# Designing a minibinder for a Sulfitobacter acetyltransferase

The target is an acetyltransferase from Sulfitobacter sp. SK012.

Target sequence: MTGFCVNTDKQIILFGVKSPLAVDYQETIERAGLKLTTAISVGSTVRLLNREKLKPLAECKNGIRPGRFIACAFVPSNRRKLSQIARENRYVEYPGLIDPTAVVSRSSRIGVGTYLNAGVVLGGQSIISEHVFINRASSVGHHYSGYFNS

Starting binder: FRYKVIDVITELKDGKDIVTALLEDEDGNKGPAVVELSEDADGFEDMFDSITPEQAKEALKNSKKQ

Predicted complex (target, then binder):
Amino acid sequence: MTGFCVNTDKQIILFGVKSPLAVDYQETIERAGLKLTTAISVGSTVRLLNREKLKPLAECKNGIRPGRFIACAFVPSNRRKLSQIARENRYVEYPGLIDPTAVVSRSSRIGVGTYLNAGVVLGGQSIISEHVFINRASSVGHHYSGYFNS
Amino acid sequence: FRYKVIDVITELKDGKDIVTALLEDEDGNKGPAVVELSEDADGFEDMFDSITPEQAKEALKNSKKQ
Repeated sequence: MTGFCVNTDKQIILFGVKSPLAVDYQETIERAGLKLTTAISVGSTVRLLNREKLKPLAECKNGIRPGRFIACAFVPSNRRKLSQIARENRYVEYPGLIDPTAVVSRSSRIGVGTYLNAGVVLGGQSIISEHVFINRASSVGHHYSGYFNS
Repeated sequence: FRYKVIDVITELKDGKDIVTALLEDEDGNKGPAVVELSEDADGFEDMFDSITPEQAKEALKNSKKQ
């Protein structure tokens, strides 16, 4: 029995720390009961509050850090690019990150790389693509495209 | 002319980085602004800079017609 060992199913690598959104990701990870084991910087800019787990990408090649990755970027295409880099370094992606305070219908479908922040409400049958970010307290109905389309 | 942003969704749509921001003015009128993000954007400050006054006015002008 190893009741004091951290369960690897809950270990998270935050891949990318340039965006101020990195703080929001970290808070959701903590609220969800997940363990942030490594935060990986790809560029020079770092926006984490706690840098204790910070490692440059050069020290994280070949999948040597424990956990699944969540790519962190504000711009969706940059997040997708970070995901590609992480996979090239032999990391496995964590499914879409959903804050435990978000209300998500069972009929909703959420793509990888998507982050639903605290207090988000998704209506039934919502289909949320990959690399979508929905900010805290946003409300998205079953007619998602109609509410936010121009 | 003042407004706040109350809902934000960013997504990759048709190869473009799109933000949809639900705006609210001081009178409580609400409407969405849809803006393409620069690759250089890092967060909300850059997003707010991308919404022009004209776009904000357009987003809010039809909210009372519901």

Every structure and binding outcome here is computed rather than measured.

## Mutant 1

Problem: Binder loop residue A41 only grazes target V75 and N78. What does A to V at position 41 do?

Solution: Predicted affinity rises, and this mutant becomes the parent. V41 rests against target F74 and V75, and binder L37 also reaches V75. The larger side chain probably covers this hydrophobic patch better.

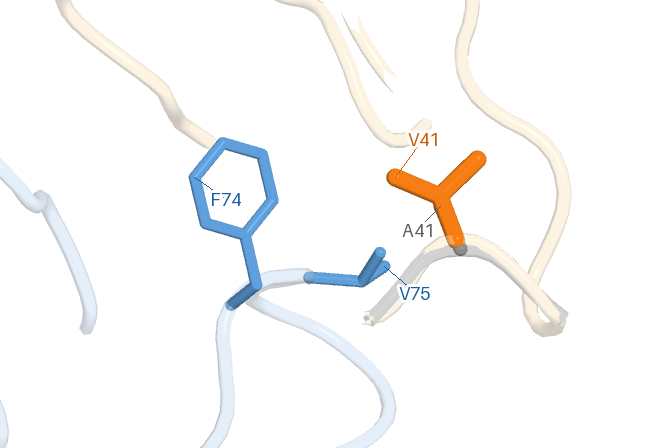
A to V at position 41 near target F74 and V75, with the old side chain gray, the new one orange and target residues blue. Dashes in these pictures mark polar contacts in a single prediction; a bond that most other predictions lack is treated as absent in the text.

## Mutant 2

Problem: Binder L37 and V41 touch target F74 and V75, while F44 meets F74, F133 and N135. What follows from L to F at position 37, V to M at 41 and F to V at 44?

Solution: Computed binding goes down. F37 adds target P76, but M41 loses V75 and V44 loses N135. Binder E39 also gives up its backbone hydrogen bond to N78 and salt bridge with K81. Any of the mutations could be responsible.

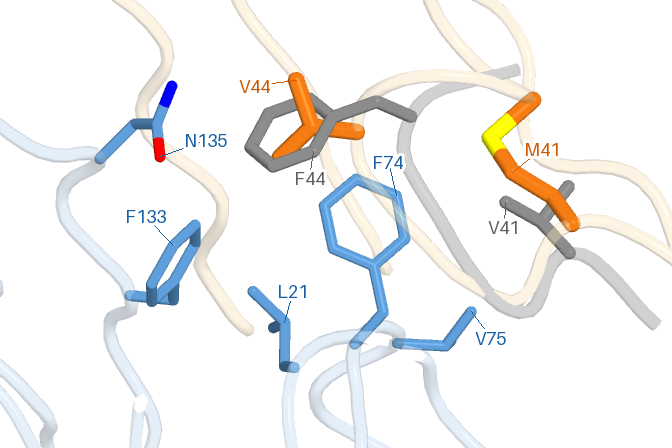
F to V at position 44 and V to M at 41, with target F74, V75, F133 and N135.

## Mutant 3

Problem: I9, in the binder's first strand, lies against target I134 and F148. How does I to N at position 9 fare?

Solution: It is predicted to be very harmful. The binder can no longer be placed reliably, probably because a polar amide suits these hydrophobic neighbors poorly.

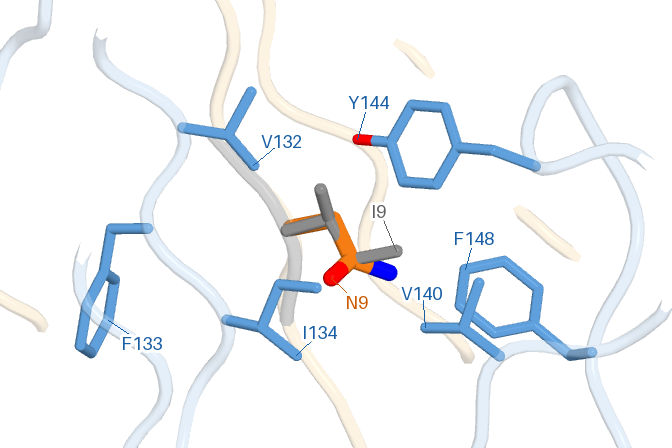
I to N at position 9, overlaid on the parent's pose, with target I134 and F148.

## Mutant 4

Problem: Binder I9 touches target I134 and F148, and L12 touches P76, S77 and R80. Binder D42 contacts K18 and has a backbone hydrogen bond to S19. What about I to L at position 9, L to M at 12 and D to Q at 42?

Solution: The calculation favors this mutant, and the new parent carries all three mutations along with V41. L9 adds target V132, while M12 and Q42 keep their predecessors' contacts. Fuller hydrophobic packing may help, but no mutation is tested alone.

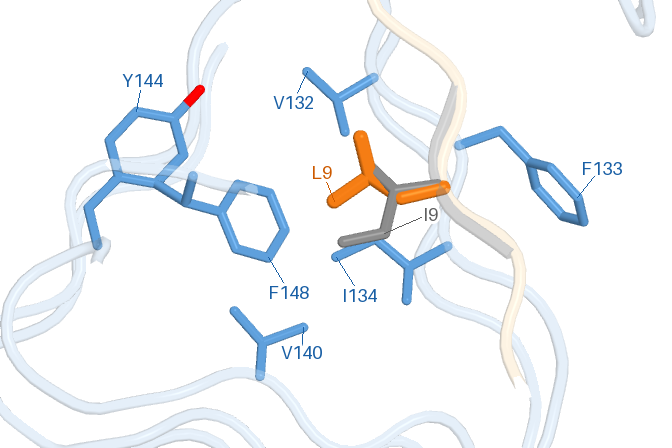
I to L at position 9, with target V132, I134 and F148.

## Mutant 5

Problem: Binder L9 sits against target V132, I134 and F148, E11 brushes P76, H131, V132 and Y147, and Q42 meets K18 and S19. What comes of L to Y at position 9, E to K at 11 and Q to G at 42?

Solution: Predicted affinity falls sharply, and no dependable binding arrangement emerges. Tyrosine may be too bulky here, though the charge reversal or the flexible glycine could also contribute.

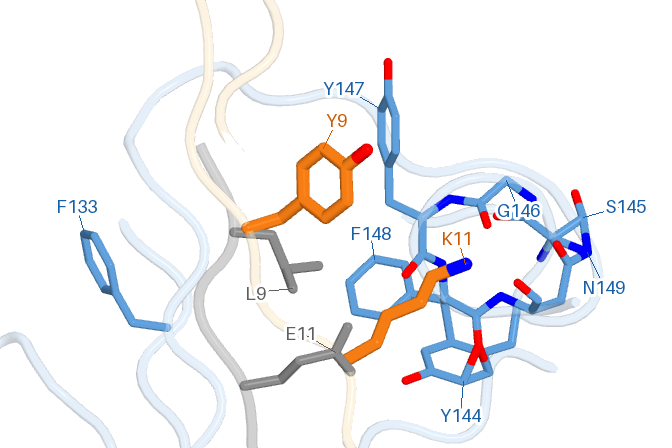
L to Y at position 9 and E to K at 11, overlaid on the parent's pose, with target Y144, Y147 and F148.

## Mutant 6

Problem: Beside binder L9, T10 touches target F74 and P76 and hydrogen-bonds to the backbones of F74 and F133. Binder A33 has no lasting target contact. How do L to V at position 9, T to S at 10 and A to V at 33 fare?

Solution: Together they are disfavored by the calculation. V9 trades target V132 and F148 for Y144. S10 keeps its hydrogen bonds but leans on F133 instead of F74 and P76, while V33 stays out of contact. The shorter side chains at 9 and 10 plausibly fill the interface less well.

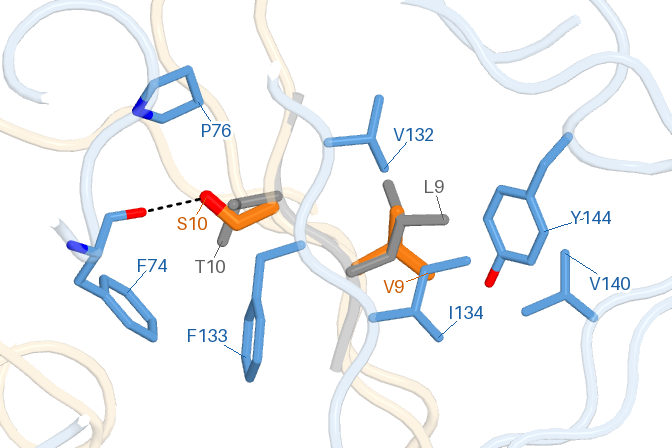
T to S at position 10 and L to V at 9, with target F74, P76, V132 and I134.

## Mutant 7

Problem: Binder loop residue S38 skims target V75. Does S to H at position 38 matter?

Solution: It is predicted to be harmless, and the parent stays. H38 also only skims V75, suggesting a peripheral position. Binder M12 gains target H131, while T10 loses its hydrogen bond to F74.

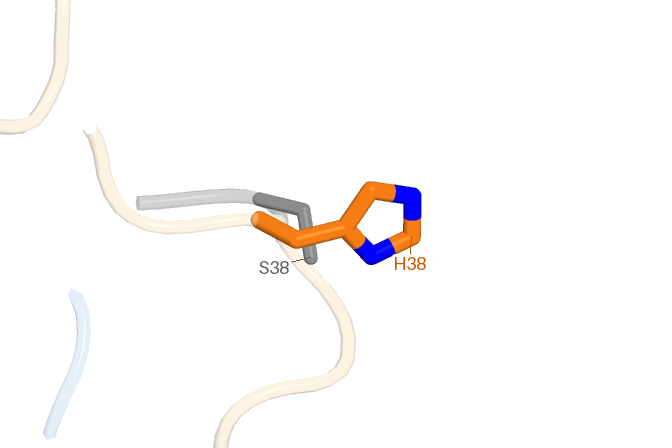
S to H at position 38, with no target residue near enough to draw.

## Mutant 8

Problem: M47, in the binder's helix, leans on target F74. What does M to F at position 47 do?

Solution: Predicted affinity decreases. F47 still touches F74, while binder V41 loses target V75. A rigid ring may fit less easily than flexible methionine, but the contacts do not settle the cause.

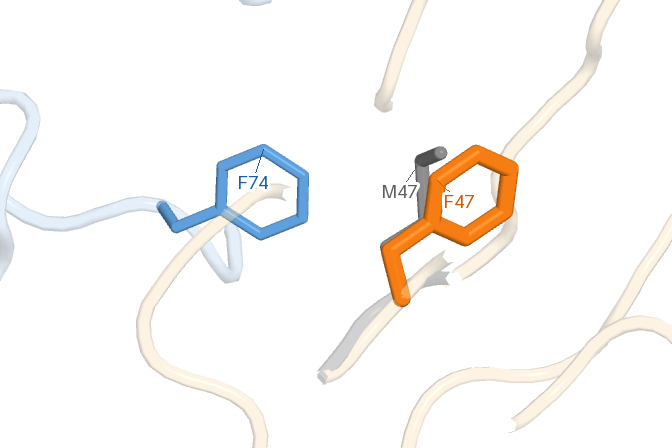
M to F at position 47, with target F74.

## Mutant 9

Problem: Binder D7 contacts target S138 and S139, V8 makes backbone hydrogen bonds to N135 and S138, and L9 meets V132, I134 and F148. What follows from D to M at position 7, V to R at 8 and L to Y at 9?

Solution: Computed binding goes down steeply. The binder shifts, leaving M7 and Y9 touching only target I134, and R8 bonded only to N135. Contacts with V75 and P76 thin out too. Y9 is again a suspect, though never tested alone.

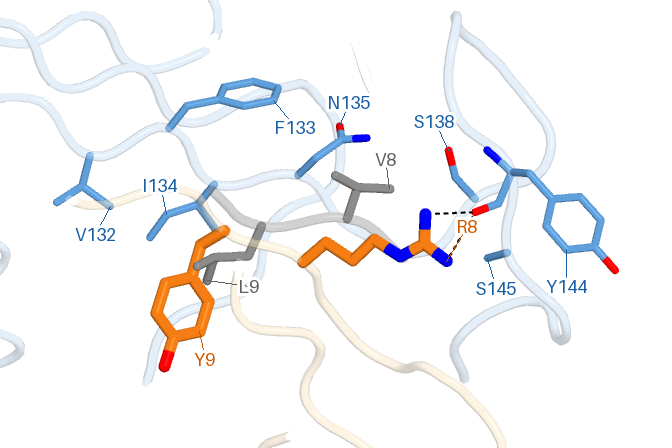
L to Y at position 9 and V to R at 8, with target V132, I134, N135 and S138.

## Mutant 10

Problem: Binder D17 lies against target V75, P76 and S77, hydrogen-bonding to the serine's backbone and side chain. Binder K13 and S38 graze Y147 and V75, respectively. What about K to Y at position 13, D to Q at 17 and S to Y at 38?

Solution: The calculation strongly disfavors them and cannot settle on a trustworthy complex. Losing the short carboxylate that grips target S77 is a plausible cause, but either tyrosine could also interfere.

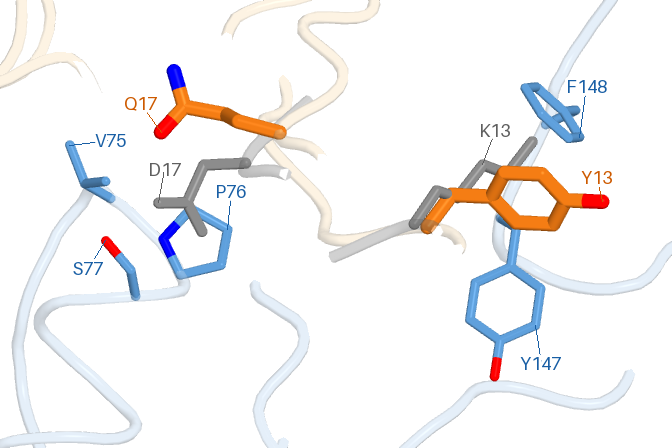
D to Q at position 17 and K to Y at 13, with target V75, P76, S77 and Y147.

## Mutant 11

Problem: E11, in the binder's first strand, lightly touches target P76, H131, V132 and Y147. How does E to P at position 11 fare?

Solution: Predicted affinity falls a long way. P11 presses against V132 and Y147, but binder L9 loses V132 and V41 loses V75. Proline lacks a backbone NH and restricts the chain, so it probably distorts the strand that pairs with the target.

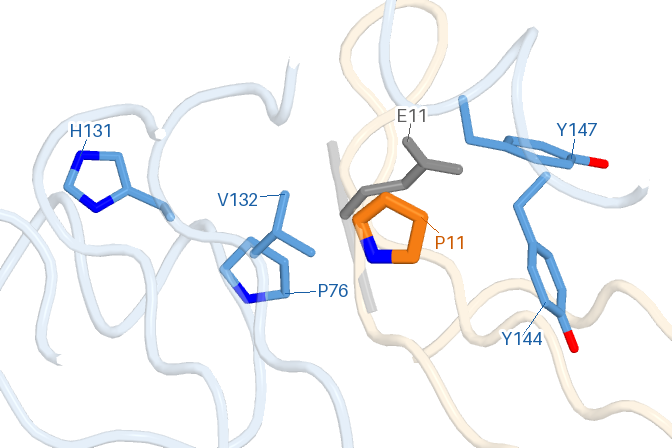
E to P at position 11, with target V132 and Y147.

## Mutant 12

Problem: Binder D7 meets target S138 and S139, L9 meets V132, I134 and F148, and T10 meets F74, P76 and F133. What comes of D to E at position 7, L to V at 9 and T to S at 10?

Solution: The combination is predicted to be harmful. E7 preserves the old contacts, V9 exchanges target V132 and F148 for Y147, and S10 retains only its hydrogen bonds. The echo of mutant 6 implicates V9, S10 or both.

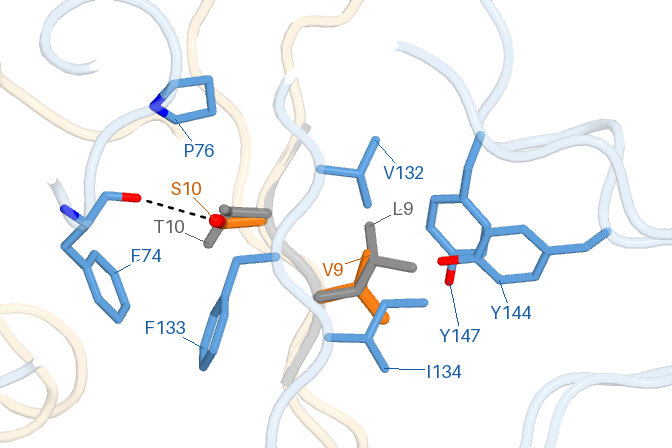
T to S at position 10 and L to V at 9, with target F74, P76, I134 and Y147.

## Mutant 13

Problem: Binder E11 brushes target P76, H131, V132 and Y147. What does E to A at position 11 do?

Solution: Predicted affinity holds steady, and the parent is kept. A11 brushes the same residues, though binder T10 loses its hydrogen bond to F74. The glutamate seems dispensable, supporting a backbone explanation for proline's effect.

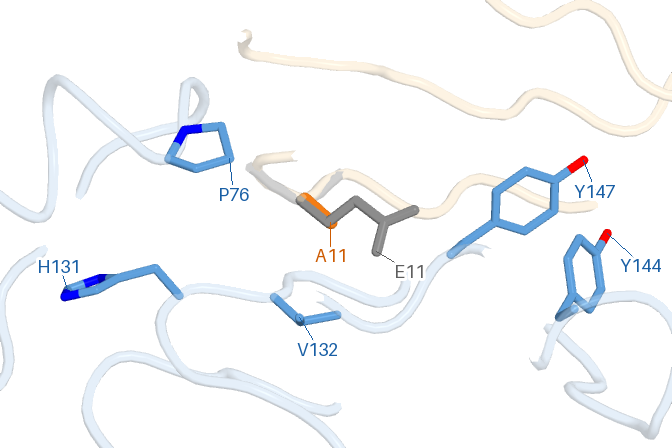
E to A at position 11, with target P76, H131, V132 and Y147.

## Mutant 14

Problem: Binder V8 bonds through its backbone to target N135 and S138, V41 touches F74 and V75, and F44 touches F74, F133 and N135. What follows from V to S at position 8, V to L at 41 and F to E at 44?

Solution: Computed binding goes down. The binder repositions and L41 loses steady contact. S8 adds a hydrogen bond to target N135, while E44 leaves F133 and N135 and bonds to S19, N78 and the backbones of F74 and V75. These polar gains apparently fail to offset lost hydrophobic packing and binder E39's broken links to N78 and K81.

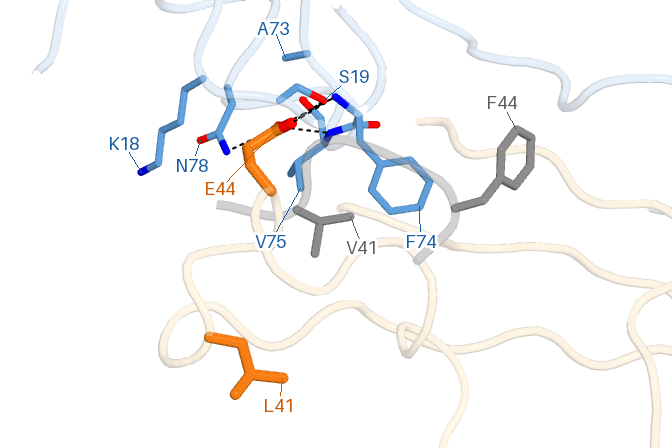
F to E at position 44 and V to L at 41, with the parent overlaid on the new pose, near target S19, F74, V75 and N78.

## Mutant 15

Problem: F44, in the binder's helix, rests on target F74, F133 and N135. How does F to P at position 44 fare?

Solution: Computed binding is essentially unchanged, so the parent remains. P44 keeps those contacts and adds target L21, although binder V41 loses V75. An aromatic ring appears unnecessary, and proline may be tolerated because it sits early in the helix.

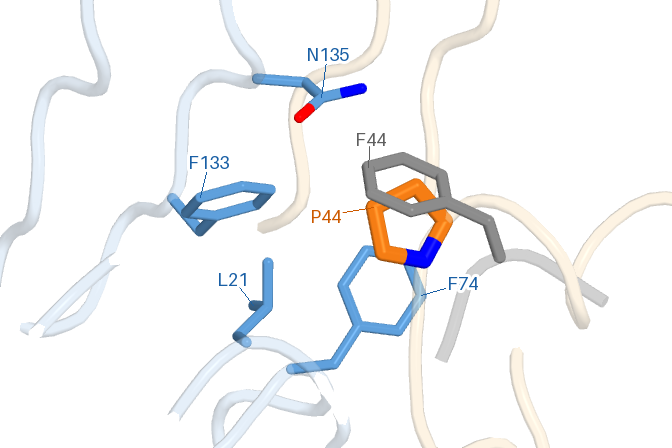
F to P at position 44, with target L21, F74, F133 and N135.

## Mutant 16

Problem: Binder V8 makes backbone hydrogen bonds to target N135 and S138. What about V to L at position 8?

Solution: The mutation is predicted to be harmless and is not kept. L8 preserves both bonds and adds packing against target F133 and N135, suggesting that the backbone matters more here than extra bulk.

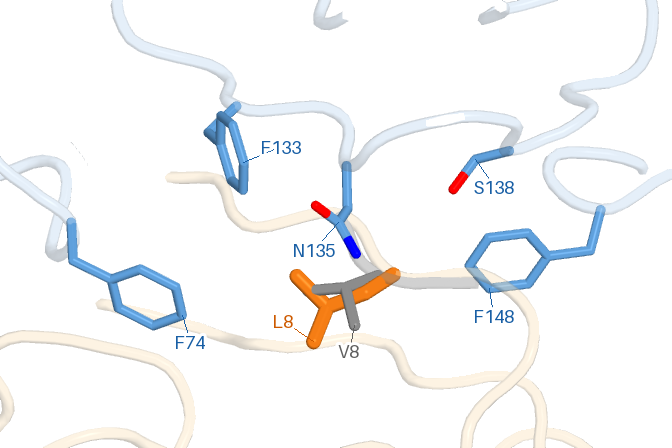
V to L at position 8, with target F133, N135 and S138.

## What the target wants

The best design is mutant 4, carrying L9, M12, V41 and Q42. Its predicted affinity is far above the starting binder's, and its interface is modelled with confidence.

Final binder: FRYKVIDVLTEMKDGKDIVTALLEDEDGNKGPAVVELSEDVQGFEDMFDSITPEQAKEALKNSKKQ

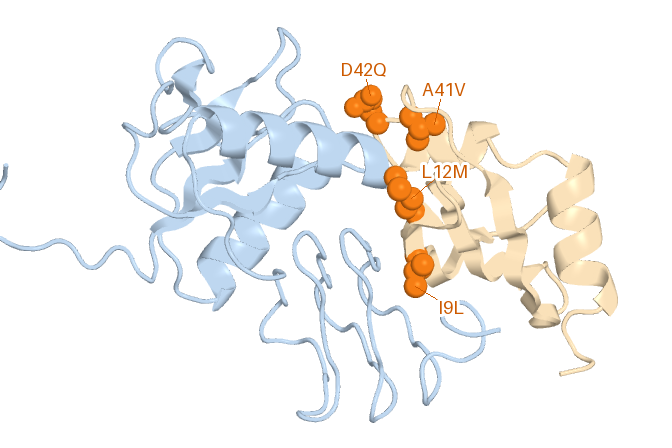
The final complex, with the target pale blue, the binder pale orange and side chains changed from the start as orange spheres.

The predictions favor a regular binder strand whose positions 8 and 10 pair with the backbone of target N135 and F133. Between them, position 9 suits a medium-sized hydrophobic side chain, such as leucine, against target V132, I134 and F148.

They also favor nonpolar cover for target F74 and V75, supplied by binder L37, V41, F44 and M47, with T10 and M12 reaching P76. Valine at 41 is the only gain traced to one mutation. The favored design also keeps polar links from binder D7 to target S139, D17 to S77 and E39 to K81, though none is tested alone.

The calculations argue against asparagine at binder position 9, proline at 11 and phenylalanine at 47. Y9, V9 with S10, Q17 and E44 are also suspect, but only in combination with other mutations. Leucine at 8, alanine at 11, histidine at 38 and proline at 44 are each tolerated without predicted gain.